# Editing a helical minibinder against a WXG100 family protein

The target was a bacterial WXG100 family type VII secretion target, with this sequence: MLSSVILFSAPRVGAAGRTGNAATPTSHRAERTDSMGLTLGLTPEEMRTLARQFTTKAGEVRAIEASITNLLEGTSWTGRRASEFRSAWNGPFRRSLAQLAEELDKNAGYINDVTTSTESALN

The starting design was a minibinder of 65 residues: MTPEERKRLKRDLEELGERLDEAREIAEKSRRFRRFRKSAEVALIKDARASRDLEREFEREFGNE

Computed backbone of the complex, before any changes:
């Protein structure tokens, strides 16, 4: 996990050490999104950029999968190694890549939904 | 397989690996956010490994041309 273990556990010492710094009056009622954004270092715009990166990778994975599949279908490569290569590719790996691309798109949608809800609560 | 087809397959396999590695880096950033599903991260690792295995099989077949 990217440095987030400390963020999940949120060192109590840091929070306790700054209780005298009530200059951040929203800390206790800090909008859950602002608090998460500050803790994770991501603004709503950065969150949308992250979601877009997932969507872009999903499209790229799908495009490369199609290119490799077409090449393997169109080439005259035969023999035991060719059969094993095609079996590995056309069997589980293509399905895994298709499922992965779908998961990447779902994560992008989830991030966008959270970002939109966050922006609405913040107004 | 023609030399042109070998170059295309090699390039596509390399690009797939690179895109999967990039997707893993993006996934690691989103883990701090708690929004990336663990099943997708496990799939990314598995697919990146499978992609590298296929690259090695390709080089074993065609690397000594």
């Amino acid at each position: 996990m990217l440095s987030s273990v400390i963020l999940f556990s949120a060192p109590r010492v840091g929070a306790a050490g700054r209780t005298g710094n009530a200059a951040t009056p929203t800390s206790h009622r800090a909008e859950r999104t602002d608090s998460m954004g500050l803790t994770l270092g991501l603004t709503p715009e950065e969150m949308r950029t992250l979601a877009r990166q997932f969507t872009t990778k999903a499209g790229e994975v799908r495009a490369i999968e199609a290119s490799i599949t077409n090449l393997l279908e169109g080439t005259s490569w035969t023999g035991r190694r060719a059969s094993e290569f095609r079996s590995a590719w056309n069997g589980p790996f293509r399905r895994s890549l298709a499922q992965l691309a779908e998961e990447l798109d779902k994560n992008a949608g989830y991030i966008n939904d959270v970002t939109t809800s966050t922006e609405s609560a913040l107004n | 397989m023609t030399p042109e087809e070998r170059k295309r397959l090699k390039r596509d396999l390399e690009e797939l690996g690179e895109r999967l590695d990039e997707a893993r880096e993006i996934a690691e950033k989103s883990r701090r956010f708690r929004r990336f599903r663990k099943s997708a991260e496990v799939a990314l690792i598995k697919d990146a490994r499978a992609s590298r295995d296929l690259e090695r099989e390709f080089e074993r077949e065609f690397g000594n041309e």

The site was a long, mostly helical surface. Its hydrophobic stretch included the target's Phe54, Ile64, Ile68, Phe85, Trp89, Phe93 and Leu97, with charged residues such as Lys57, Glu60 and Arg81 also in reach. The binder laid two helices along this surface. Its chain ends met the target loop bearing Thr75 and Trp77, while the turn between its helices lay near the target's Asn107 and Tyr110.

All structures and outcomes here were computed rather than measured, with each effect judged by comparing predicted interfaces. Each round edited the current lead, meaning the best design up to that point.

## Round 1: R35G

Replacing Arg35 in the binder's connecting loop with glycine gave a better predicted binder. The arginine had rested against the target's Tyr110, which glycine only grazed. Elsewhere, binder Glu5 gained contact with target Leu71, and binder Ser30 lost target Leu50. These contacts do not readily explain the gain, though glycine may have let the loop turn more comfortably. R35G was carried forward.

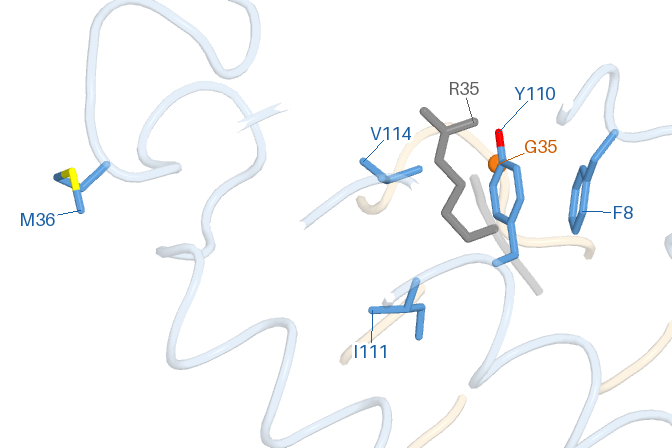
R35G is shown near target Tyr110, Ile111 and Val114, with the old side chain in gray, the new one in orange and the target's residues in blue. These views use one predicted model apiece and draw its polar contacts as dashes; the text goes by what most predictions agree on, which may be fewer bonds.

## Round 2: L16N

L16N, in the binder's first helix, came out far behind in the prediction. Leucine had nestled among the target's Ile64, Trp89, Phe93 and Leu97, whereas asparagine reached only Ile64. An amide is costly to bury without hydrogen-bond partners, so the edit probably removed a hydrophobic anchor and left a polar group in an unsuitable place. Leu16 stayed.

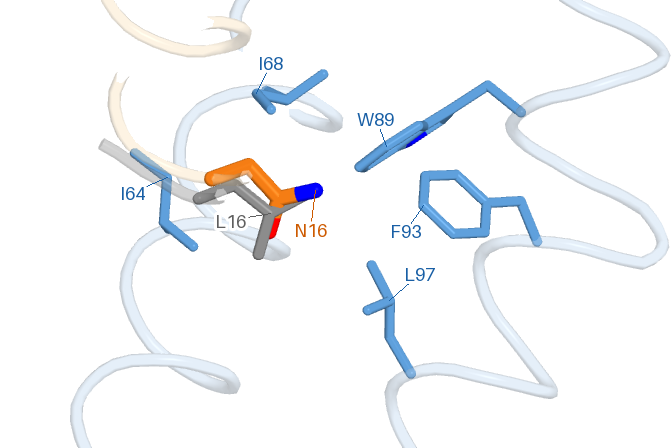
L16N is shown among target Ile64, Ile68, Trp89, Phe93 and Leu97.

## Round 3: E57M

In the binder's second helix, E57M was computed to be favorable. Glutamate had scarcely reached the target's Phe85, while methionine lay against both Phe85 and Glu84. A flexible nonpolar chain suits an aromatic ring, and removing a negative charge near the target's Glu84 may also have helped. E57M joined R35G in the current lead.

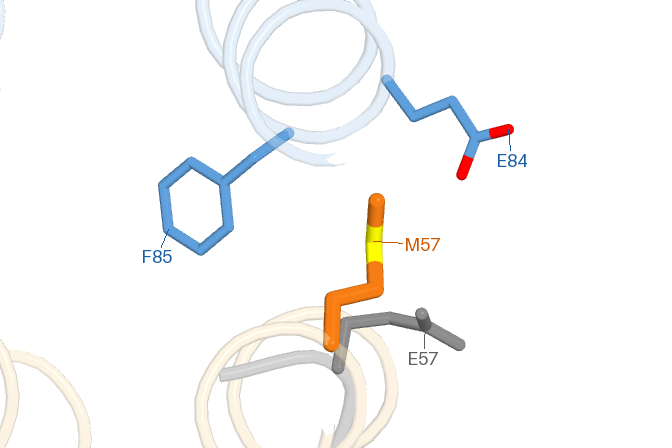
E57M is shown beside target Glu84 and Phe85.

## Round 4: S30H

S30H, late in the binder's first helix, left the prediction about level. Serine had touched the target's Phe54, but histidine found no consistent partner, and binder Lys29 lost its contact with target Leu50. The larger side chain apparently added nothing, and the lost contacts seemed to matter little. The edit was not kept.

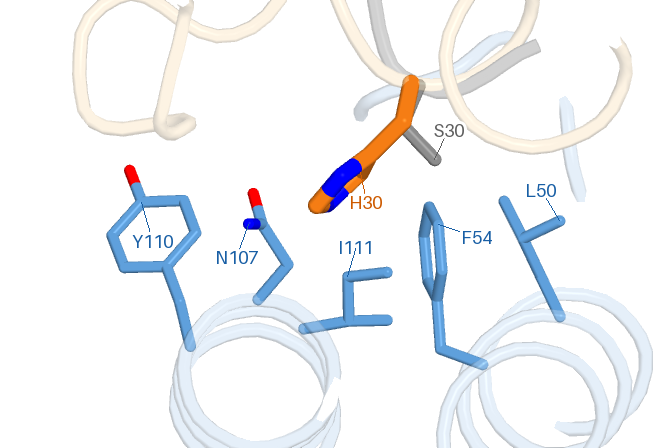
S30H is shown with target Leu50, Phe54, Asn107 and Tyr110.

## Round 5: I26L/A40V

With I26L in the first helix and A40V in the second, the design was about as likely to bind as the current lead, by the model. Leucine met the same target residues as isoleucine: Gln53, Phe54 and Lys57. Valine, like alanine, only skimmed the target around Leu100, Glu103 and Asn107. Binder Arg19 gained target Ile64, while binder Ala27 lost target Phe54. With the interface so little altered, the level result was unsurprising, and neither edit was adopted.

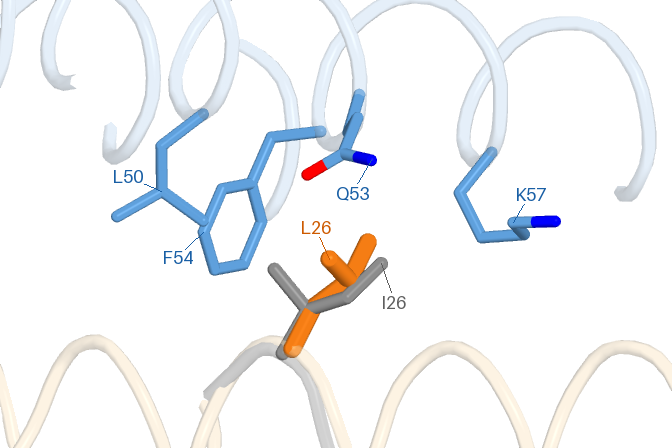
I26L is shown with target Leu50, Gln53, Phe54 and Lys57.

## Round 6: E22W

E22W, in the first helix, made a poorer predicted binder. Glutamate had formed a salt bridge with the target's Lys57, despite lying close to the like charge of target Glu60. Tryptophan touched the target's Gln53 and Lys57 but offered no charge pairing. Binder Ile26 also lost both of those residues, and binder Ala23 lost Lys57. The bulky ring probably displaced useful neighboring contacts as well as costing the salt bridge. Glu22 was retained.

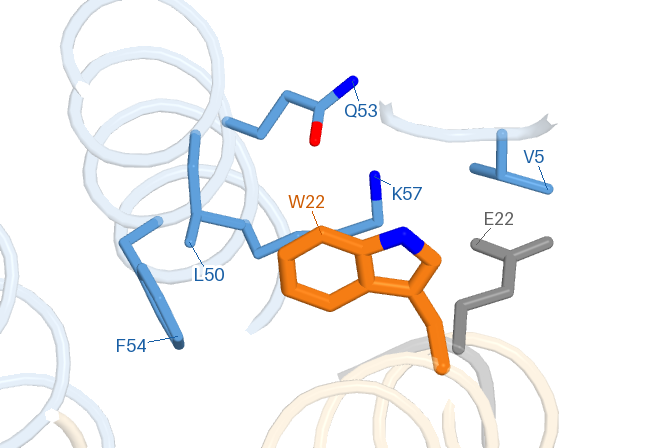
E22W is shown near target Gln53, Phe54 and Lys57.

## Round 7: I26L/D47I

The I26L/D47I variant was predicted to bind more weakly. Binder position 26 again kept its partners. In the second helix, Asp47 had lain against the target's Phe93, Ser96 and Leu97 and had hydrogen-bonded to Ser96. Isoleucine kept the packing and added target Leu100, but could not make the hydrogen bond. That loss was a plausible cause, although several first-helix contacts also disappeared and the paired edits could not be separated. Both were discarded.

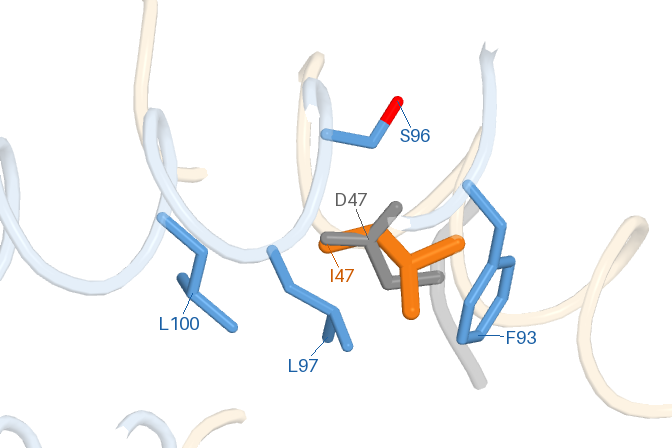
D47I is shown against target Phe93, Ser96, Leu97 and Leu100.

## Round 8: L13F

Enlarging a first-helix residue through L13F was computed to be unfavorable. Leucine had contacted the target's Phe85, and phenylalanine reached Ile68 and Trp89 as well. However, binder Leu16 lost target Trp89, and the hydrogen bonds from binder Arg60 to target Arg81 and from binder Glu61 to target Trp77 disappeared. The ring may have won its own contacts by shifting the surrounding interface. Leu13 remained.

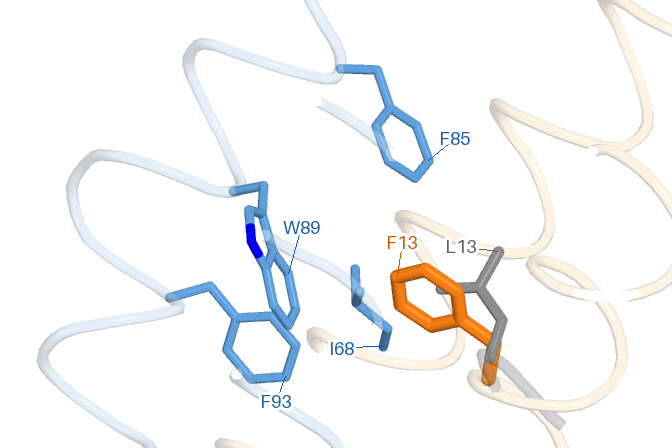
L13F is shown among target Ile68, Phe85, Trp89 and Phe93.

## Round 9: E61K

The charge reversal E61K, near the end of the binder's second helix, came out behind in the prediction. Glutamate had made a hydrogen bond to the target's Trp77 and a salt bridge to its Arg81. Lysine still touched Arg81 but lost Trp77 and paired with target Glu84 instead. The new salt bridge apparently did not make up for the old interactions, perhaps partly because a positive charge now sat near an arginine. Glu61 was kept.

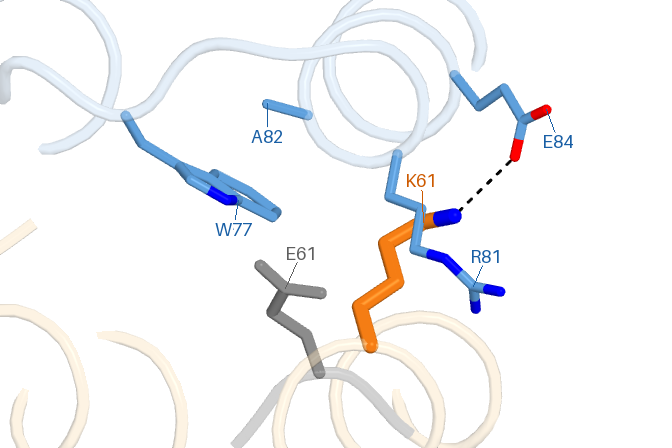
E61K is shown with target Trp77, Arg81 and Glu84.

## Round 10: I26L/F33G

Combining I26L with F33G made no appreciable difference to predicted binding. Binder Leu26 preserved the contacts of isoleucine. Phe33, toward the end of the first helix, had touched the target's Leu40, Met47, Tyr110, Ile111 and Val114, whereas glycine merely brushed the target's Met36, Thr39 and Leu40. A new hydrogen bond from binder Ser30 to target Asn107 and packing of binder Phe36 against target Phe54 may have compensated for the missing ring. The current lead was unchanged.

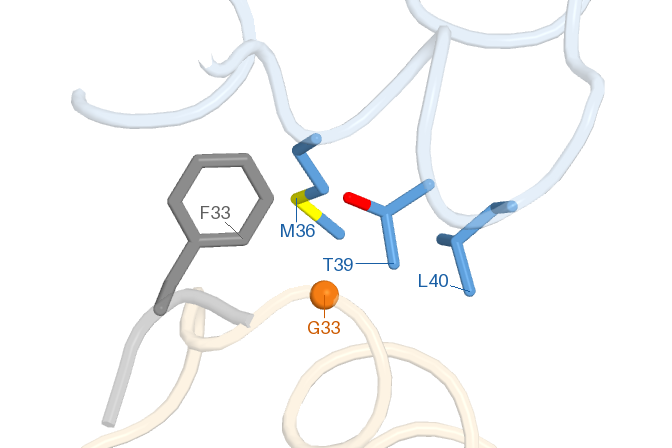
F33G is shown near target Met36, Thr39 and Leu40, with the old binder superimposed on the new pose.

## Round 11: E5Q

E5Q, early in the binder's first helix, was computed to be neutral. Glutamine preserved the hydrogen bond and packing with the target's Thr75 and added contact with its Leu71. Both an amide and a carboxylate can bond to a hydroxyl, so the negative charge appeared dispensable here. The edit was not carried forward.

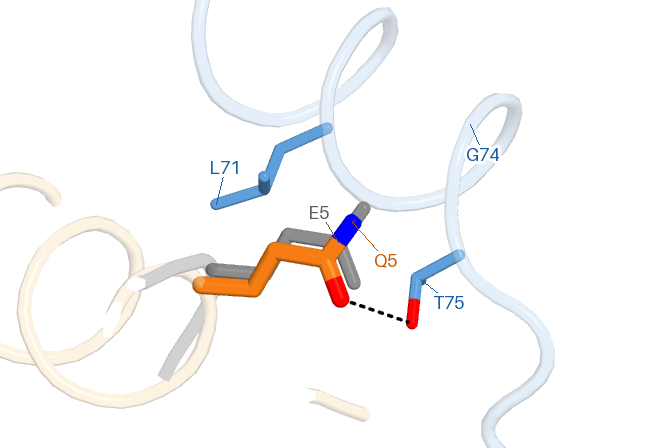
E5Q is shown beside target Leu71, Gly74 and Thr75.

## Round 12: R8E

One helical turn farther along, R8E finished about even with the current lead in the prediction. Arginine and glutamate both leaned on the target's Leu71, presumably through their hydrocarbon segments, which would explain the indifference to charge. Binder Ala27 lost target Phe54 without evident cost. Arg8 stayed.

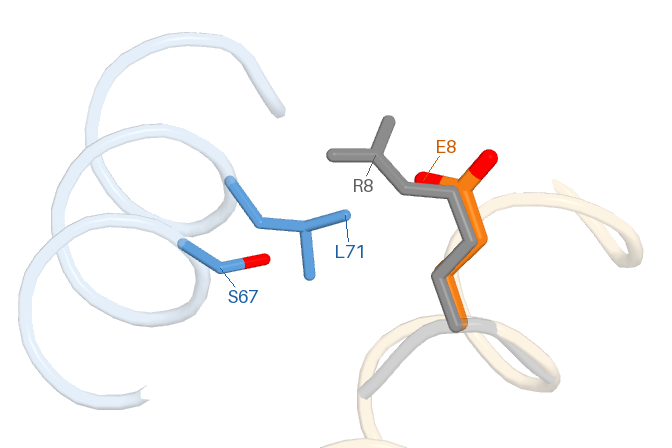
R8E is shown with target Ser67 and Leu71.

## Round 13: L16F

L16F made the design less likely to bind, by the model. Phenylalanine kept leucine's contacts with the target's Ile64, Trp89, Phe93 and Leu97 and added Val61. Although other contacts formed near the binder's loop, binder Ser51 lost target Phe93 and binder Lys29 lost target Leu50. Together with L16N, this suggested that the pocket favored both the nonpolar character and the size or shape of leucine, which was retained.

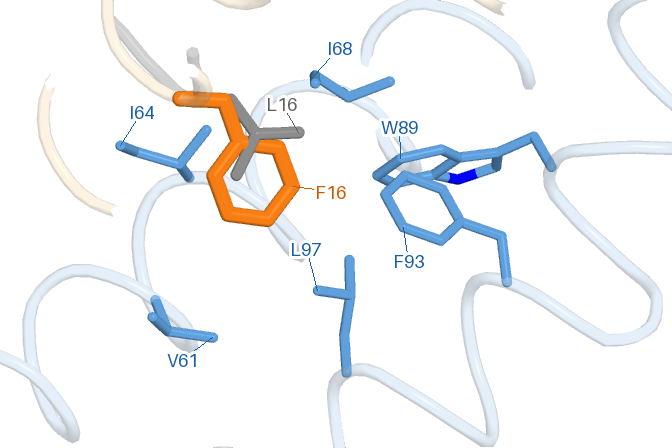
L16F is shown among target Val61, Ile64, Trp89, Phe93 and Leu97.

## Round 14: R34L/F36M

R34L/F36M, where the binder's first helix ran into the loop, was predicted to bind more tightly. Arg34 had lacked a stable partner, but leucine settled against the target's Leu42, Met47 and Ile111. Binder Phe36 had touched target Asn107, and methionine extended that contact to Tyr110 and Ile111. Binder Phe33 exchanged target Ile111 for Leu42, and binder Ala40 gained a backbone hydrogen bond to target Glu103.

The pair probably covered this hydrophobic patch more fully, though neither edit could be credited alone. Both entered the current lead.

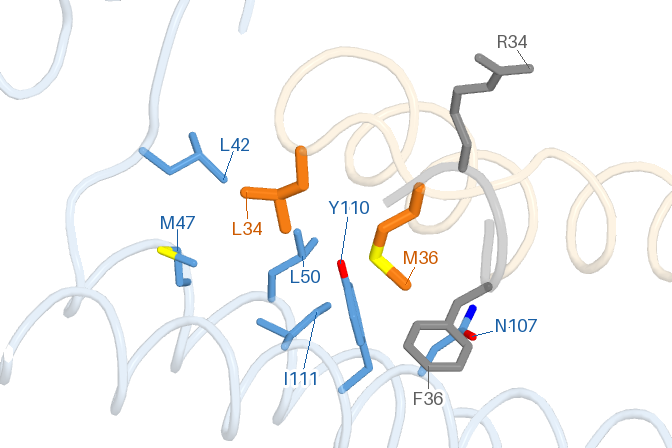
R34L/F36M is shown with target Leu42, Met47, Asn107, Tyr110 and Ile111, with the old binder superimposed on the new pose.

## Round 15: I26L

On its own, I26L yielded a poorer predicted binder. Leucine held the target's Gln53 and Phe54 but this time lost Lys57. Binder Ala27 and Lys29 also lost their contacts with target Phe54 and Leu50, respectively, and binder Ser39 lost its hydrogen bond to target Glu103. Isoleucine's branching may have fitted this lead better. The level results of rounds 5 and 10 suggested that the cost depended on the accompanying residues. Ile26 remained.

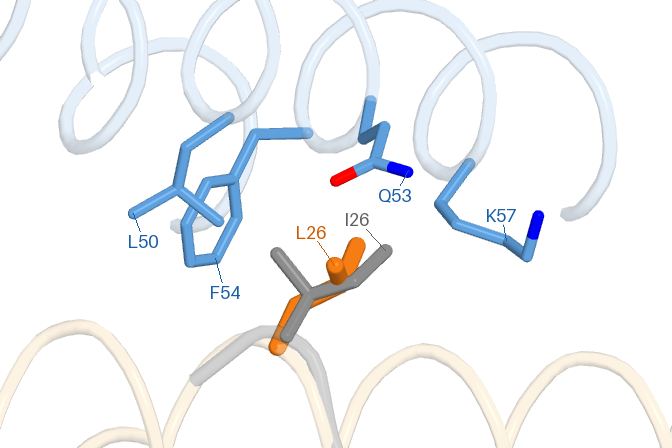
I26L is shown against target Leu50, Gln53, Phe54 and Lys57.

## Round 16: E25Y/F33Q

The first-helix pair E25Y/F33Q left predicted binding essentially unchanged. Neither residue at binder position 25 engaged the target consistently. Binder Phe33 had touched target Thr39 and Leu42; glutamine kept Leu42 and formed a main-chain hydrogen bond with the backbone of target Leu40. As in round 10, an aromatic ring at position 33 seemed unnecessary. Neither edit was taken up.

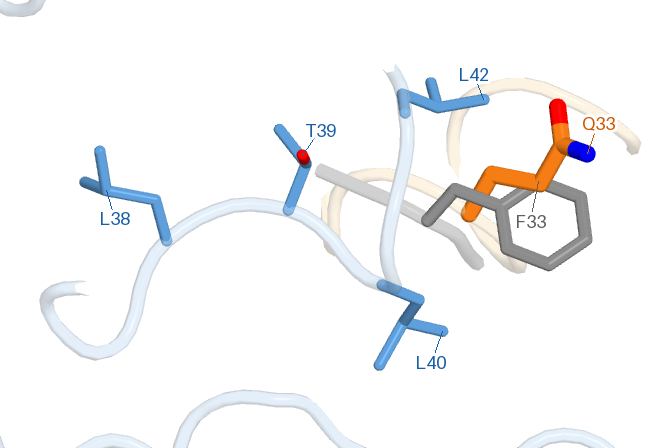
F33Q is shown beside target Leu38, Thr39, Leu40 and Leu42.

## Round 17: D12E

D12E, which lengthened a first-helix side chain by one methylene group, came out behind in the prediction. Both acids hydrogen-bonded to the target's Ser67 and touched its Ile68, so the local contacts did not explain the result. Farther away, binder Leu9 lost target Phe85 and binder Met36 lost target Tyr110 while other contacts formed around the loop, possibly reflecting a shift in the binder's seating. Asp12 was kept.

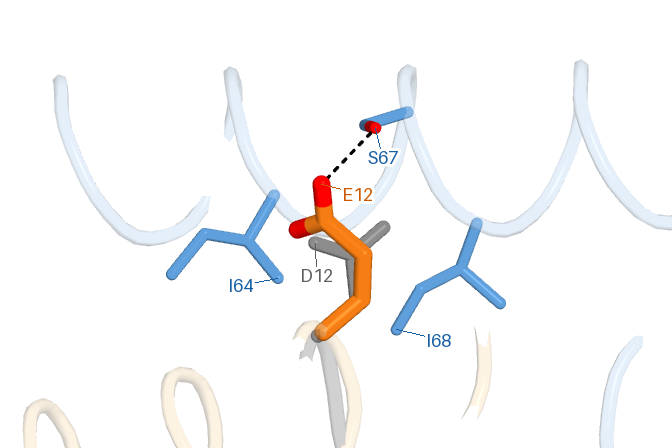
D12E is shown with target Ile64, Ser67 and Ile68.

## The final design: R34L/R35G/F36M/E57M

The best design overall was the lead from round 14: MTPEERKRLKRDLEELGERLDEAREIAEKSRRFLGMRKSAEVALIKDARASRDLERMFEREFGNE

It came out far ahead of the starting design in the prediction, and its interface was modelled with confidence. Three of its four edits lay in or beside the connecting loop.

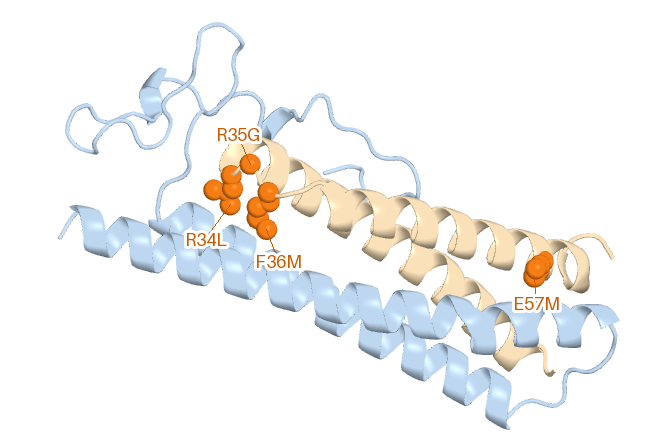
The whole final complex is shown with the target in pale blue, the binder in pale orange and the side chains that differ from the start as orange spheres.

## What this target wants from a binder

The predictions favored a closely fitted hydrophobic core, with binder Leu9, Leu13, Leu16 and Leu54 covering the target surface around Ile68, Phe85, Trp89 and Phe93. Leucine outperformed phenylalanine at positions 13 and 16, and polar asparagine at 16 was the most damaging edit. Nonpolar coverage was also favored beyond this core: methionine at binder position 57 against target Phe85, and the binder's Leu34 and Met36 together near target Ile111, with glycine between them. Isoleucine at binder position 26 suited the target's Phe54 and Lys57 in the final setting.

Among polar contacts, the predictions favored acidic binder residues with specific target partners: Asp12 with Ser67, Glu22 with Lys57, Glu61 with Trp77 and Arg81, and, less certainly, Asp47 with Ser96. Binder positions 5, 8 and 30 tolerated the replacements tried, as did 25, 33 and 40 within paired edits. The changes to avoid, by the model, were polar or oversized residues in the leucine core, a longer acid at 12, a bulky aromatic in place of the acid at 22, and a positive charge at 61.